# Fitting a minibinder to a Motiliproteus cupredoxin

The target was a cupredoxin domain-containing protein from Motiliproteus, possibly a single domain of it. The site was a stretch of β-strands and their connecting loops toward the C-terminal end.

Target sequence: MGVKAGLTGLVLGLNLAVTGPVYAEAGHDDPTITWMPANIDWKKAETISILLEDNLFTPDDVVLTAGKPYKLVLTNVSDRHEHDLVDLAFFHSVVFQKLIIGGVEIDTPHAHSLLLEPNTSANLYLVPVKTGEYEVYCSVEGHRDDGMEGFFTIEAAE

Starting binder, 63 residues: QEIVKYSLSSIQKKVSDEDVTFDFVIENSSGRKLVFSLKVPKSQGTIRIRSLAGFGEEYLFEV

Here is the predicted structure of the unmutated complex.
Amino acid sequence: MGVKAGLTGLVLGLNLAVTGPVYAEAGHDDPTITWMPANIDWKKAETISILLEDNLFTPDDVVLTAGKPYKLVLTNVSDRHEHDLVDLAFFHSVVFQKLIIGGVEIDTPHAHSLLLEPNTSANLYLVPVKTGEYEVYCSVEGHRDDGMEGFFTIEAAE
Amino acid sequence: QEIVKYSLSSIQKKVSDEDVTFDFVIENSSGRKLVFSLKVPKSQGTIRIRSLAGFGEEYLFEV
Repeated sequence: MGVKAGLTGLVLGLNLAVTGPVYAEAGHDDPTITWMPANIDWKKAETISILLEDNLFTPDDVVLTAGKPYKLVLTNVSDRHEHDLVDLAFFHSVVFQKLIIGGVEIDTPHAHSLLLEPNTSANLYLVPVKTGEYEVYCSVEGHRDDGMEGFFTIEAAE
Repeated sequence: QEIVKYSLSSIQKKVSDEDVTFDFVIENSSGRKLVFSLKVPKSQGTIRIRSLAGFGEEYLFEV
């Protein structure tokens, strides 16, 4: 089945596609959604690269500043194992502009997890919005127990 | 730019109580495939997915 034009929204059931802006307009009137702060300058985004290895995050300790834009680059460098990045509290502490994996752009303000097969890299464009200390981990069976966990610290802006 | 080497080959959508999981396959001109999965909350409504390779095809999904 061609995943290109012509199968939009119809492949996965009877859901009707909403023709309005997917992202920019939705949710301004919905108080349950955390929104991207106004006037983010993505040219100033700091790039942070994290390797997903068998079975480690490298680095495993990352500090972010609330309100500032980041390009988080996740690269699964394993030739053999899938790896993911999980923690609902961390994912709820940031707002995404977009994710780019290969030639695919995904515009979503929120996510709950991202699983990368071997040799796959993802660029996550995000702004942290809730200060705190968040433990993240790989949920693939056995990987966390092997030490595949880390910390994101979101600090207040000065 | 390096992102134009792979295009979207397939998307599968799975719905659960709290989440929608999208399973993606992307493929380059030599037939090499990369696979990833994204889980998003149901509450966000619509998600836009766009293939940046080829003709820049766009897909809209309700979550």

All structures and binding effects here were computed, and none was tested experimentally. Each trial was compared with the incumbent, the best design up to that point. Residues numbered above 90 are the target's, and the rest are the binder's.

## Trial 1: I3E

The binder's loop residue I3 rested against target G102. After I3E, the modeled interface was plausibly more stable, and the swap was kept. The binder repositioned, and E3 made no lasting contact. Glutamate may suit an exposed spot, but the contacts did not explain the gain.

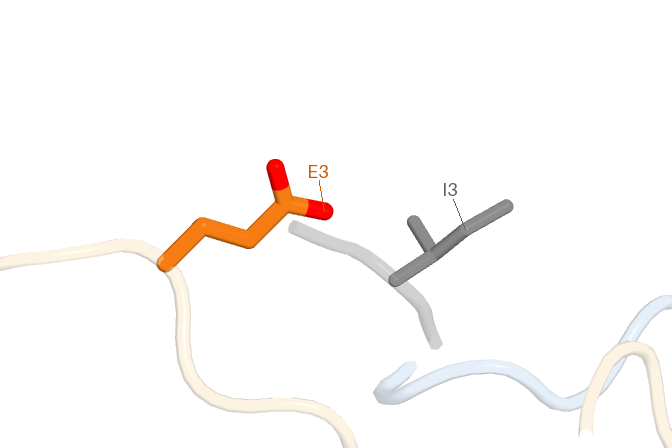
I3E, with no target residue near enough to draw; close-ups show old side chains in gray, new ones in orange and target residues in blue. These views use one predicted model apiece and draw its polar contacts as dashes; some don't hold up in repeat predictions, and the text doesn't count them.

## Trial 2: K39V and P41V

On strand 3, K39 formed backbone hydrogen bonds with H112 and S113, while P41 nestled against H110, A111 and H112. The modeled swaps, K39V and P41V, appeared to impair binding severely. The variant could not be placed reliably on the target, so neither the cause nor the responsible swap was clear.

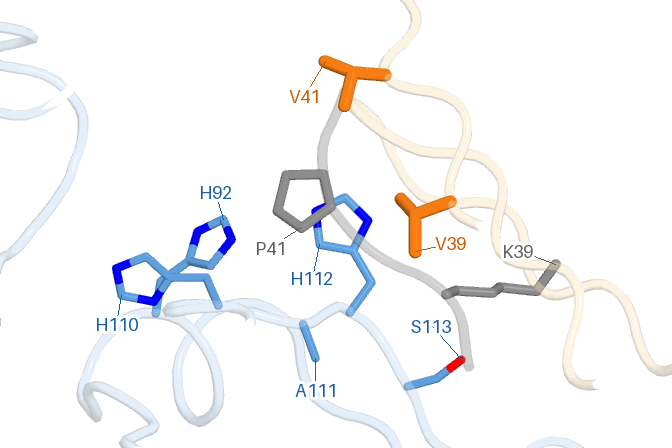
K39V and P41V beside target H110, A111, H112 and S113.

## Trial 3: L34E and V35L

On strand 3, L34 grazed P118, N119 and T120, and V35 lay against E117, pairing with its backbone. Given L34E and V35L, the variant was expected to bind far less well than the incumbent. The binder moved, bringing E34 onto T120, and L35 touched E117 without the backbone bond. Weakened strand pairing was a possible cause.

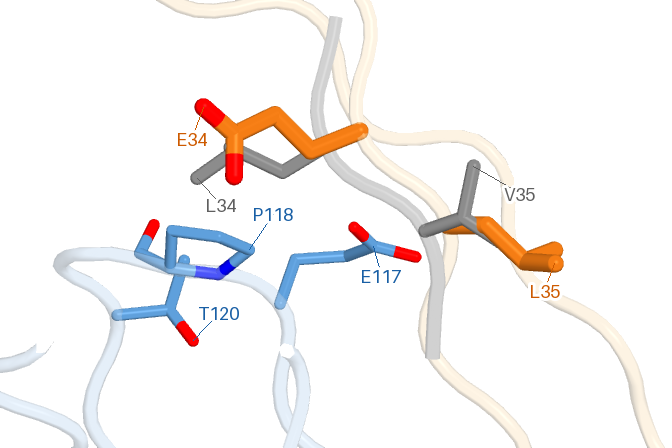
L34E and V35L near target E117, P118 and T120.

## Trial 4: K39G and G45I

K39 paired with the backbone of H112 and S113, while G45 sat in a loop, clear of the target. After K39G and G45I, the predicted interface was less stable. G39 preserved the pairing, and I45 found no partner. Glycine may have loosened the strand, or isoleucine strained the loop.

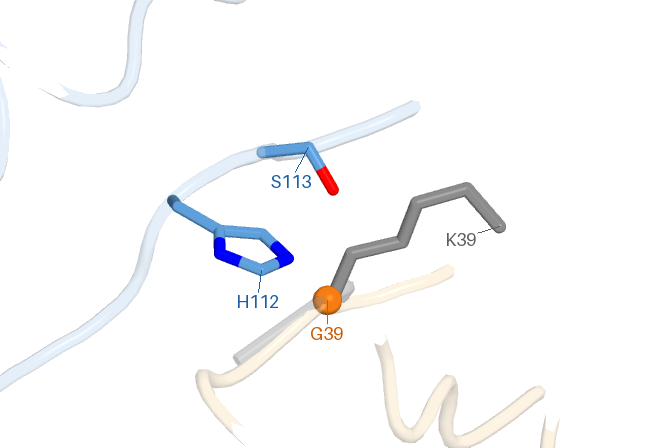
K39G opposite target H112 and S113.

## Trial 5: Y6W and K39V

The loop residue Y6 leaned on G102, and K39 paired with H112 and S113. Modeling Y6W with K39V suggested badly impaired binding. No dependable binding arrangement emerged. Trial 2 had ended the same way, which cast suspicion on valine at 39, although it was never tried alone.

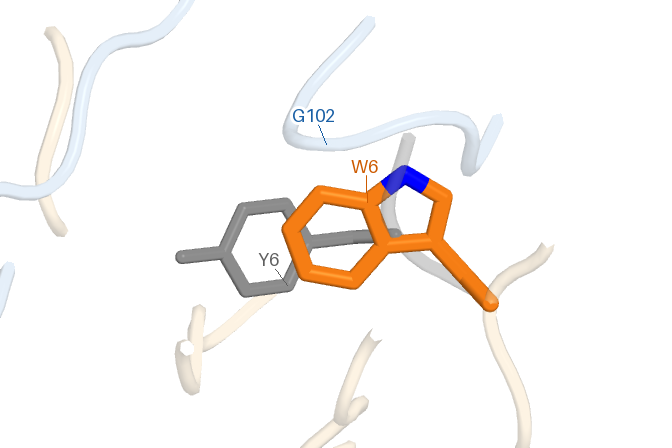
Y6W beside target G102.

## Trial 6: E18N and L34W

The loop residue E18 skimmed H112, and L34 lightly touched P118 through T120. With E18N and L34W, binding was expected to fall far short of the incumbent's. N18 stayed peripheral and W34 settled on T120, but neighboring V35 lost its backbone bond to E117. The bulky indole may have pried this end of the strand away.

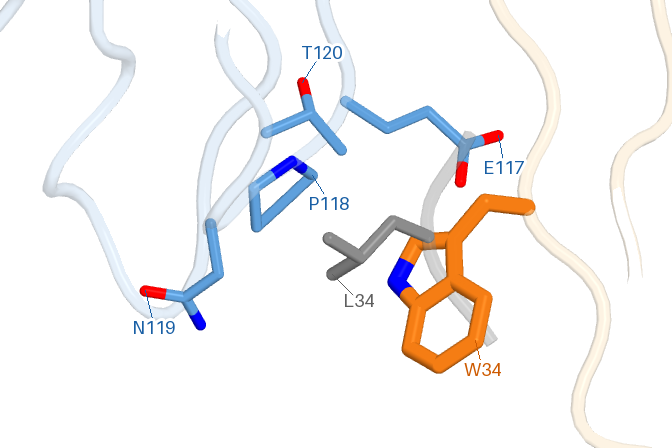
L34W beside target E117 through T120.

## Trial 7: F36Y and R50H

F36, on strand 3, lay against I101 and L116. R50, on strand 4, held E105 through both backbone pairing and a salt bridge. After F36Y and R50H, the computed interface was much less stable. Y36 also reached T120, H50 kept the pairing but not the salt bridge, and V35 again lost its bond to E117. A hydroxyl among hydrophobic residues and the missing charge were both plausible costs.

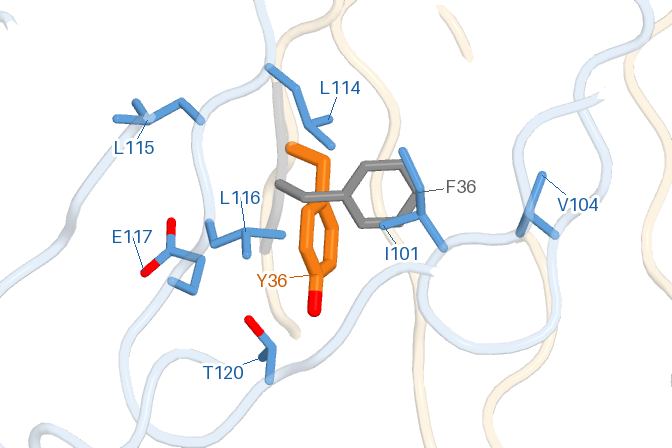
F36Y among target I101, V104, L116 and T120.

## Trial 8: F24L and R48Q

F24, on strand 2, covered V104 and I106, while R48, on strand 4, lay along D107 and paired with its backbone. In the model, F24L with R48Q appeared to weaken binding. L24 touched only I106, and Q48 retained only the backbone bond. Less hydrophobic cover, or the loss of positive charge beside an aspartate, could have accounted for it.

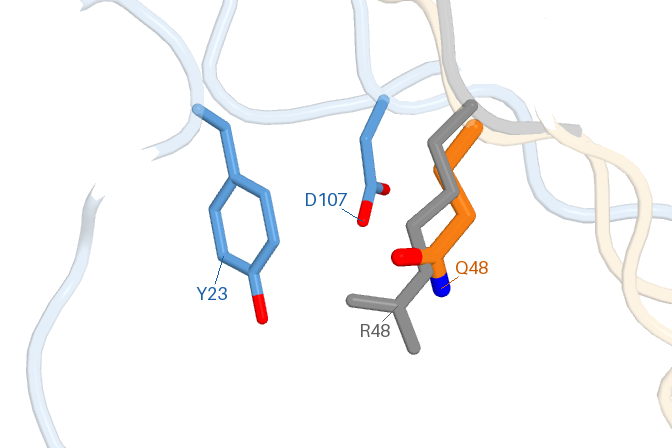
R48Q next to target D107.

## Trial 9: I47L and L52Y

I47, on strand 4, touched T108. The loop residue L52 lay against G103 and E105, with a backbone bond to G103. Given I47L and L52Y, the variant was expected to outbind the incumbent, and both swaps were carried forward.

L47 reached I106 as well as T108, while Y52 rested on E105 and gave up G103. Elsewhere, I26 engaged I101 and V104, and F36 engaged I106, though L8 and F24 left V104 and L38 left I106. This rearranged hydrophobic packing may have fitted better, but neither swap could be credited alone.

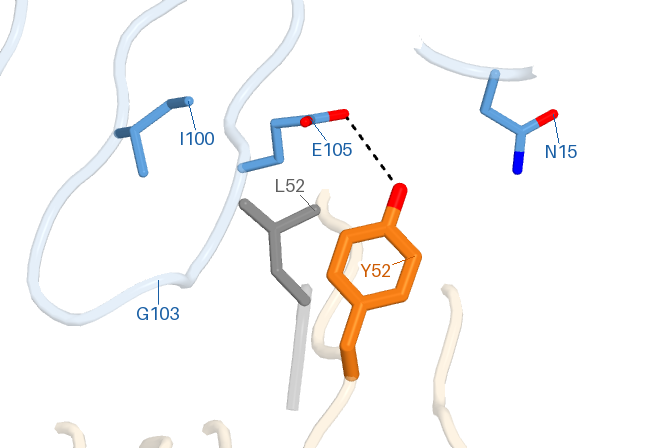
L52Y near target I100, G103 and E105.

## Trial 10: Y6I and F24E

Y6 now both touched G102 and bonded to its backbone, and F24 sat on I106. After Y6I and F24E, the predicted interface was far less stable. In a displaced binder, I6 lost contact, E24 lay against G102, and I26 left I101 and V104. Putting a carboxylate into a hydrophobic cluster was probably costly, as losing the hold on G102 may have been.

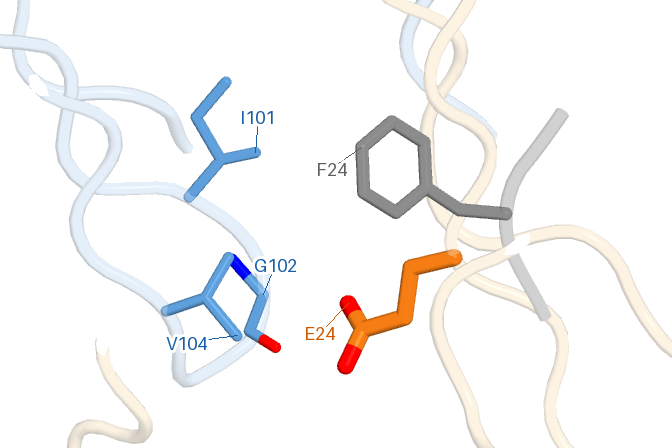
F24E near target I101, G102 and V104.

## Trial 11: I26L and R32T

I26, on strand 2, contacted I101 and V104, while R32, on strand 3, only brushed N119. Modeled together, I26L and R32T appeared to leave binding essentially unaffected, so the incumbent stayed. L26 kept the same partners and T32 had none. The patch apparently accepted either aliphatic shape, and the arginine seemed to contribute little.

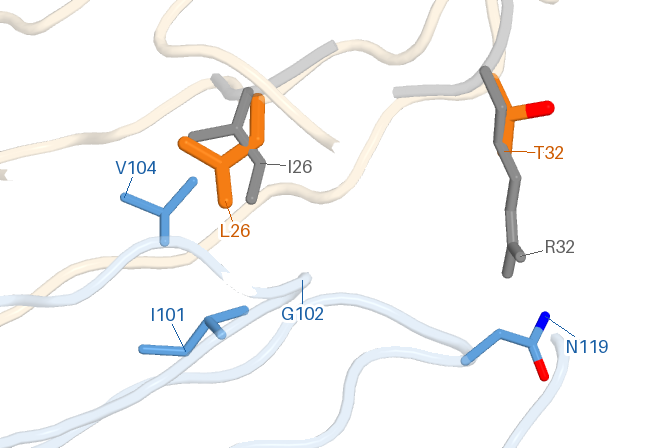
I26L and R32T with target I101, G102, V104 and N119.

## Trial 12: L38F

L38, midway along strand 3, rested on L114. With L38F alone, the variant was expected to bind far more weakly than the incumbent. The binder adopted another orientation, with F38 against L99, I106, T108, H110 and A111. Despite that wider reach, the ring was probably too large for the space leucine had occupied.

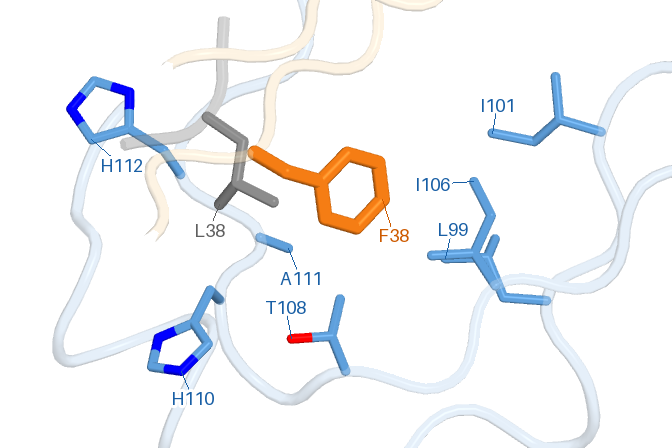
L38F among target L99, I106, T108, H110 and A111.

## Trial 13: Q44I and I49V

The loop residue Q44 hydrogen-bonded to T108 and lay against it and P109. I49, on strand 4, only grazed V104 through I106. After Q44I and I49V, the modeled interface was plausibly more stable, and this variant became the incumbent. As the binder resettled, I44 met P109 and H110, V49 seated on I106, and K39 came against H112. Closer nonpolar packing may have outweighed the lost hydrogen bond, with each swap's share unknown.

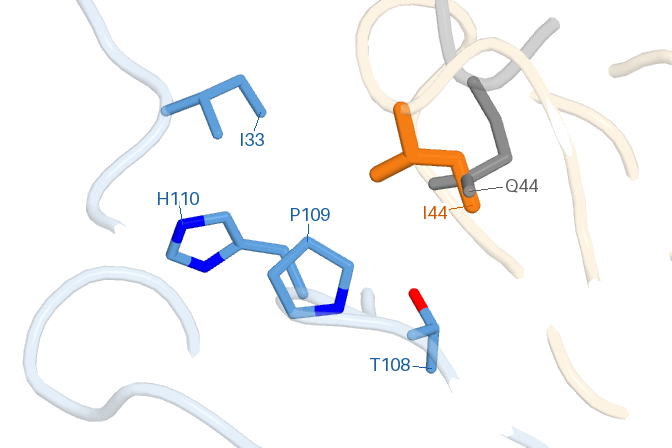
Q44I beside target T108, P109 and H110.

## Trial 14: F24L and I44S

F24 lay on I106, and I44 on P109 and H110. Modeling F24L with I44S indicated sharply impaired binding. The binder moved, L24 scarcely reached I106, and S44 lost the target's loop. Both smaller side chains probably left surface uncovered. The drop exceeded that of trial 8, which shared F24L, hinting that position 44 mattered, though the backgrounds differed.

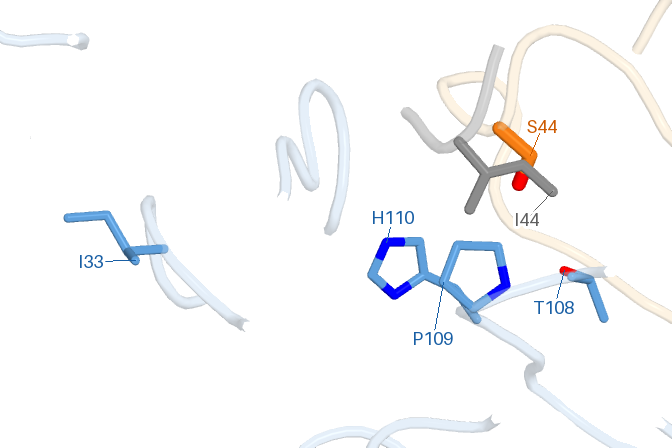
I44S beside target T108, P109 and H110.

## Trial 15: S16D and V35Q

The loop residue S16 had no regular partner, and V35 touched and paired with E117. Given S16D and V35Q, the variant was expected to bind about as well as the incumbent, and it was not kept. Despite some movement, D16 remained free and Q35 preserved the contacts with E117. The backbone bond seemed to matter more than the side chain here.

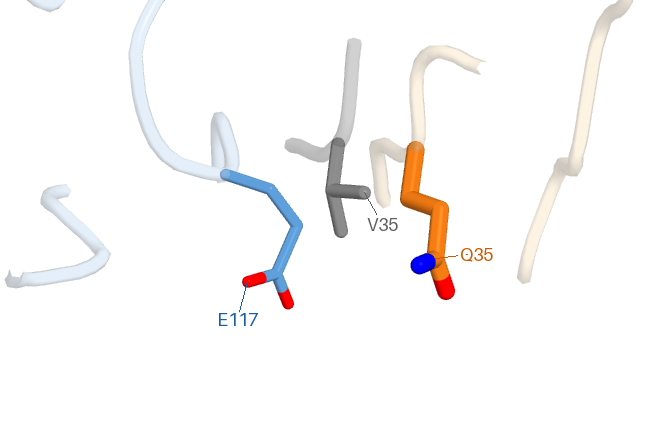
V35Q against target E117.

## Trial 16: K5L and V35R

The loop residue K5 just reached G102, and V35 paired with E117. After K5L and V35R, the predicted interface was about as stable as before, leaving the incumbent in place. The binder adjusted, but both positions kept their contacts. R35 formed no salt bridge with E117, which may explain why its charge brought no benefit.

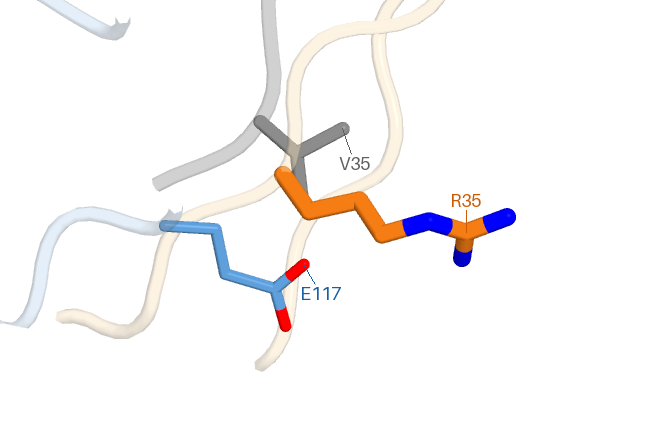
V35R against target E117.

## Trial 17: L34M

L34 by now rested on T120. The modeled swap, L34M, appeared to make little difference to binding and was not adopted. With some repositioning, M34 touched G102 as well as T120. A flexible, uncharged side chain of similar size was apparently an adequate substitute.

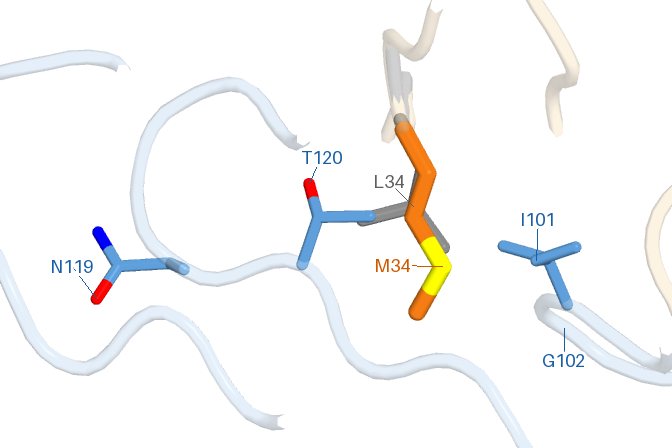
L34M near target I101, G102, N119 and T120.

## Trial 18: Y6L

Y6 lay against G102 and bonded to its backbone. Given Y6L, binding was expected to fall short of the incumbent's. The binder slid, leaving L6 in faint contact with V104, and I26 lost I101. New contacts, including a backbone bond from Y52 to G103, did not compensate. The tyrosine ring probably helped position this loop against the glycine.

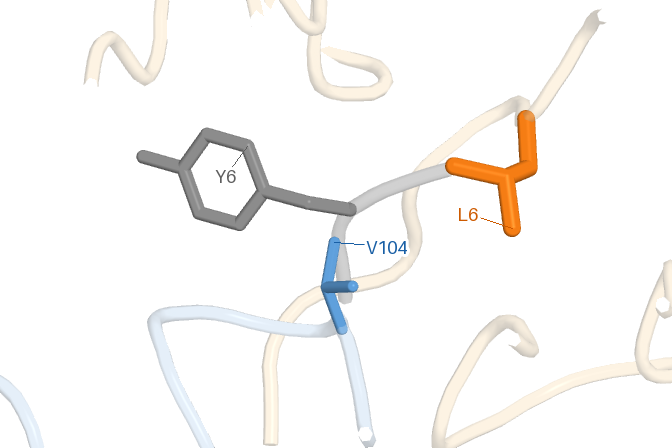
Y6L near target V104.

## Trial 19: L34K and V35Q

L34 sat on T120, and V35 paired with E117. After L34K and V35Q, the computed interface was less stable. K34 hydrogen-bonded to the backbone of N119, and Q35 kept its pairing, but the binder moved, Y6 lost its bond to G102, and I26 left I101 and V104. Since V35Q had been tolerated in trial 15, lysine was the likelier cause, perhaps trading nonpolar packing for a polar contact.

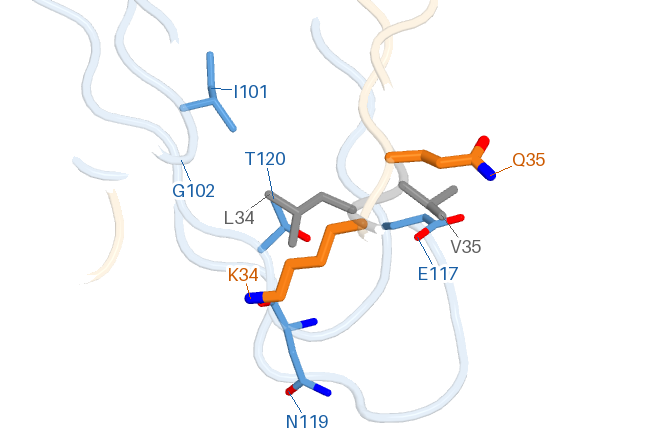
L34K and V35Q near target G102, E117, N119 and T120.

## The resulting design

The best design came from trial 13 and carried I3E, Q44I, I47L, I49V and L52Y. Its interface was modeled with confidence, and it was predicted to bind far better than the starting binder.

Final sequence: QEEVKYSLSSIQKKVSDEDVTFDFVIENSSGRKLVFSLKVPKSIGTLRVRSYAGFGEEYLFEV

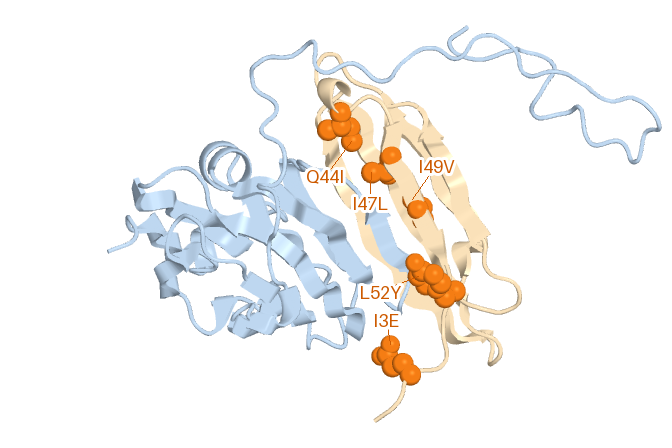
The final complex, with the target in pale blue, the binder in pale orange and side chains changed from the start as orange spheres.

## What this target wants from a binder

The predictions favored backbone pairing along two target strands. Binder positions 35, 37 and 39 paired with E117, L115 and H112/S113, while 48 and 50 paired with D107 and E105. Position 35 tolerated valine, glutamine or arginine, whereas lysine remained the safest choice at 39. Arginines at 48 and 50 complemented the acidic side chains opposite them.

Between those strands, the models favored fitted hydrophobic side chains over I101, V104, I106, L114 and L116: phenylalanine at 24 and 36, isoleucine or leucine at 26, leucine at 38 and 47, and valine at 49. At the margins, they favored Y6 against G102, leucine or methionine at 34 against T120, P41 and I44 against the P109–H112 stretch, and Y52 against E105.

The clearest swaps to avoid, each predicted to weaken binding alone, were phenylalanine at 38 and leucine at 6. Paired swaps also argued, less directly, against charge or great bulk at 34, valine or glycine at 39, smaller or polar residues at 24, serine at 44, tyrosine at 36, and giving up either arginine on strand 4.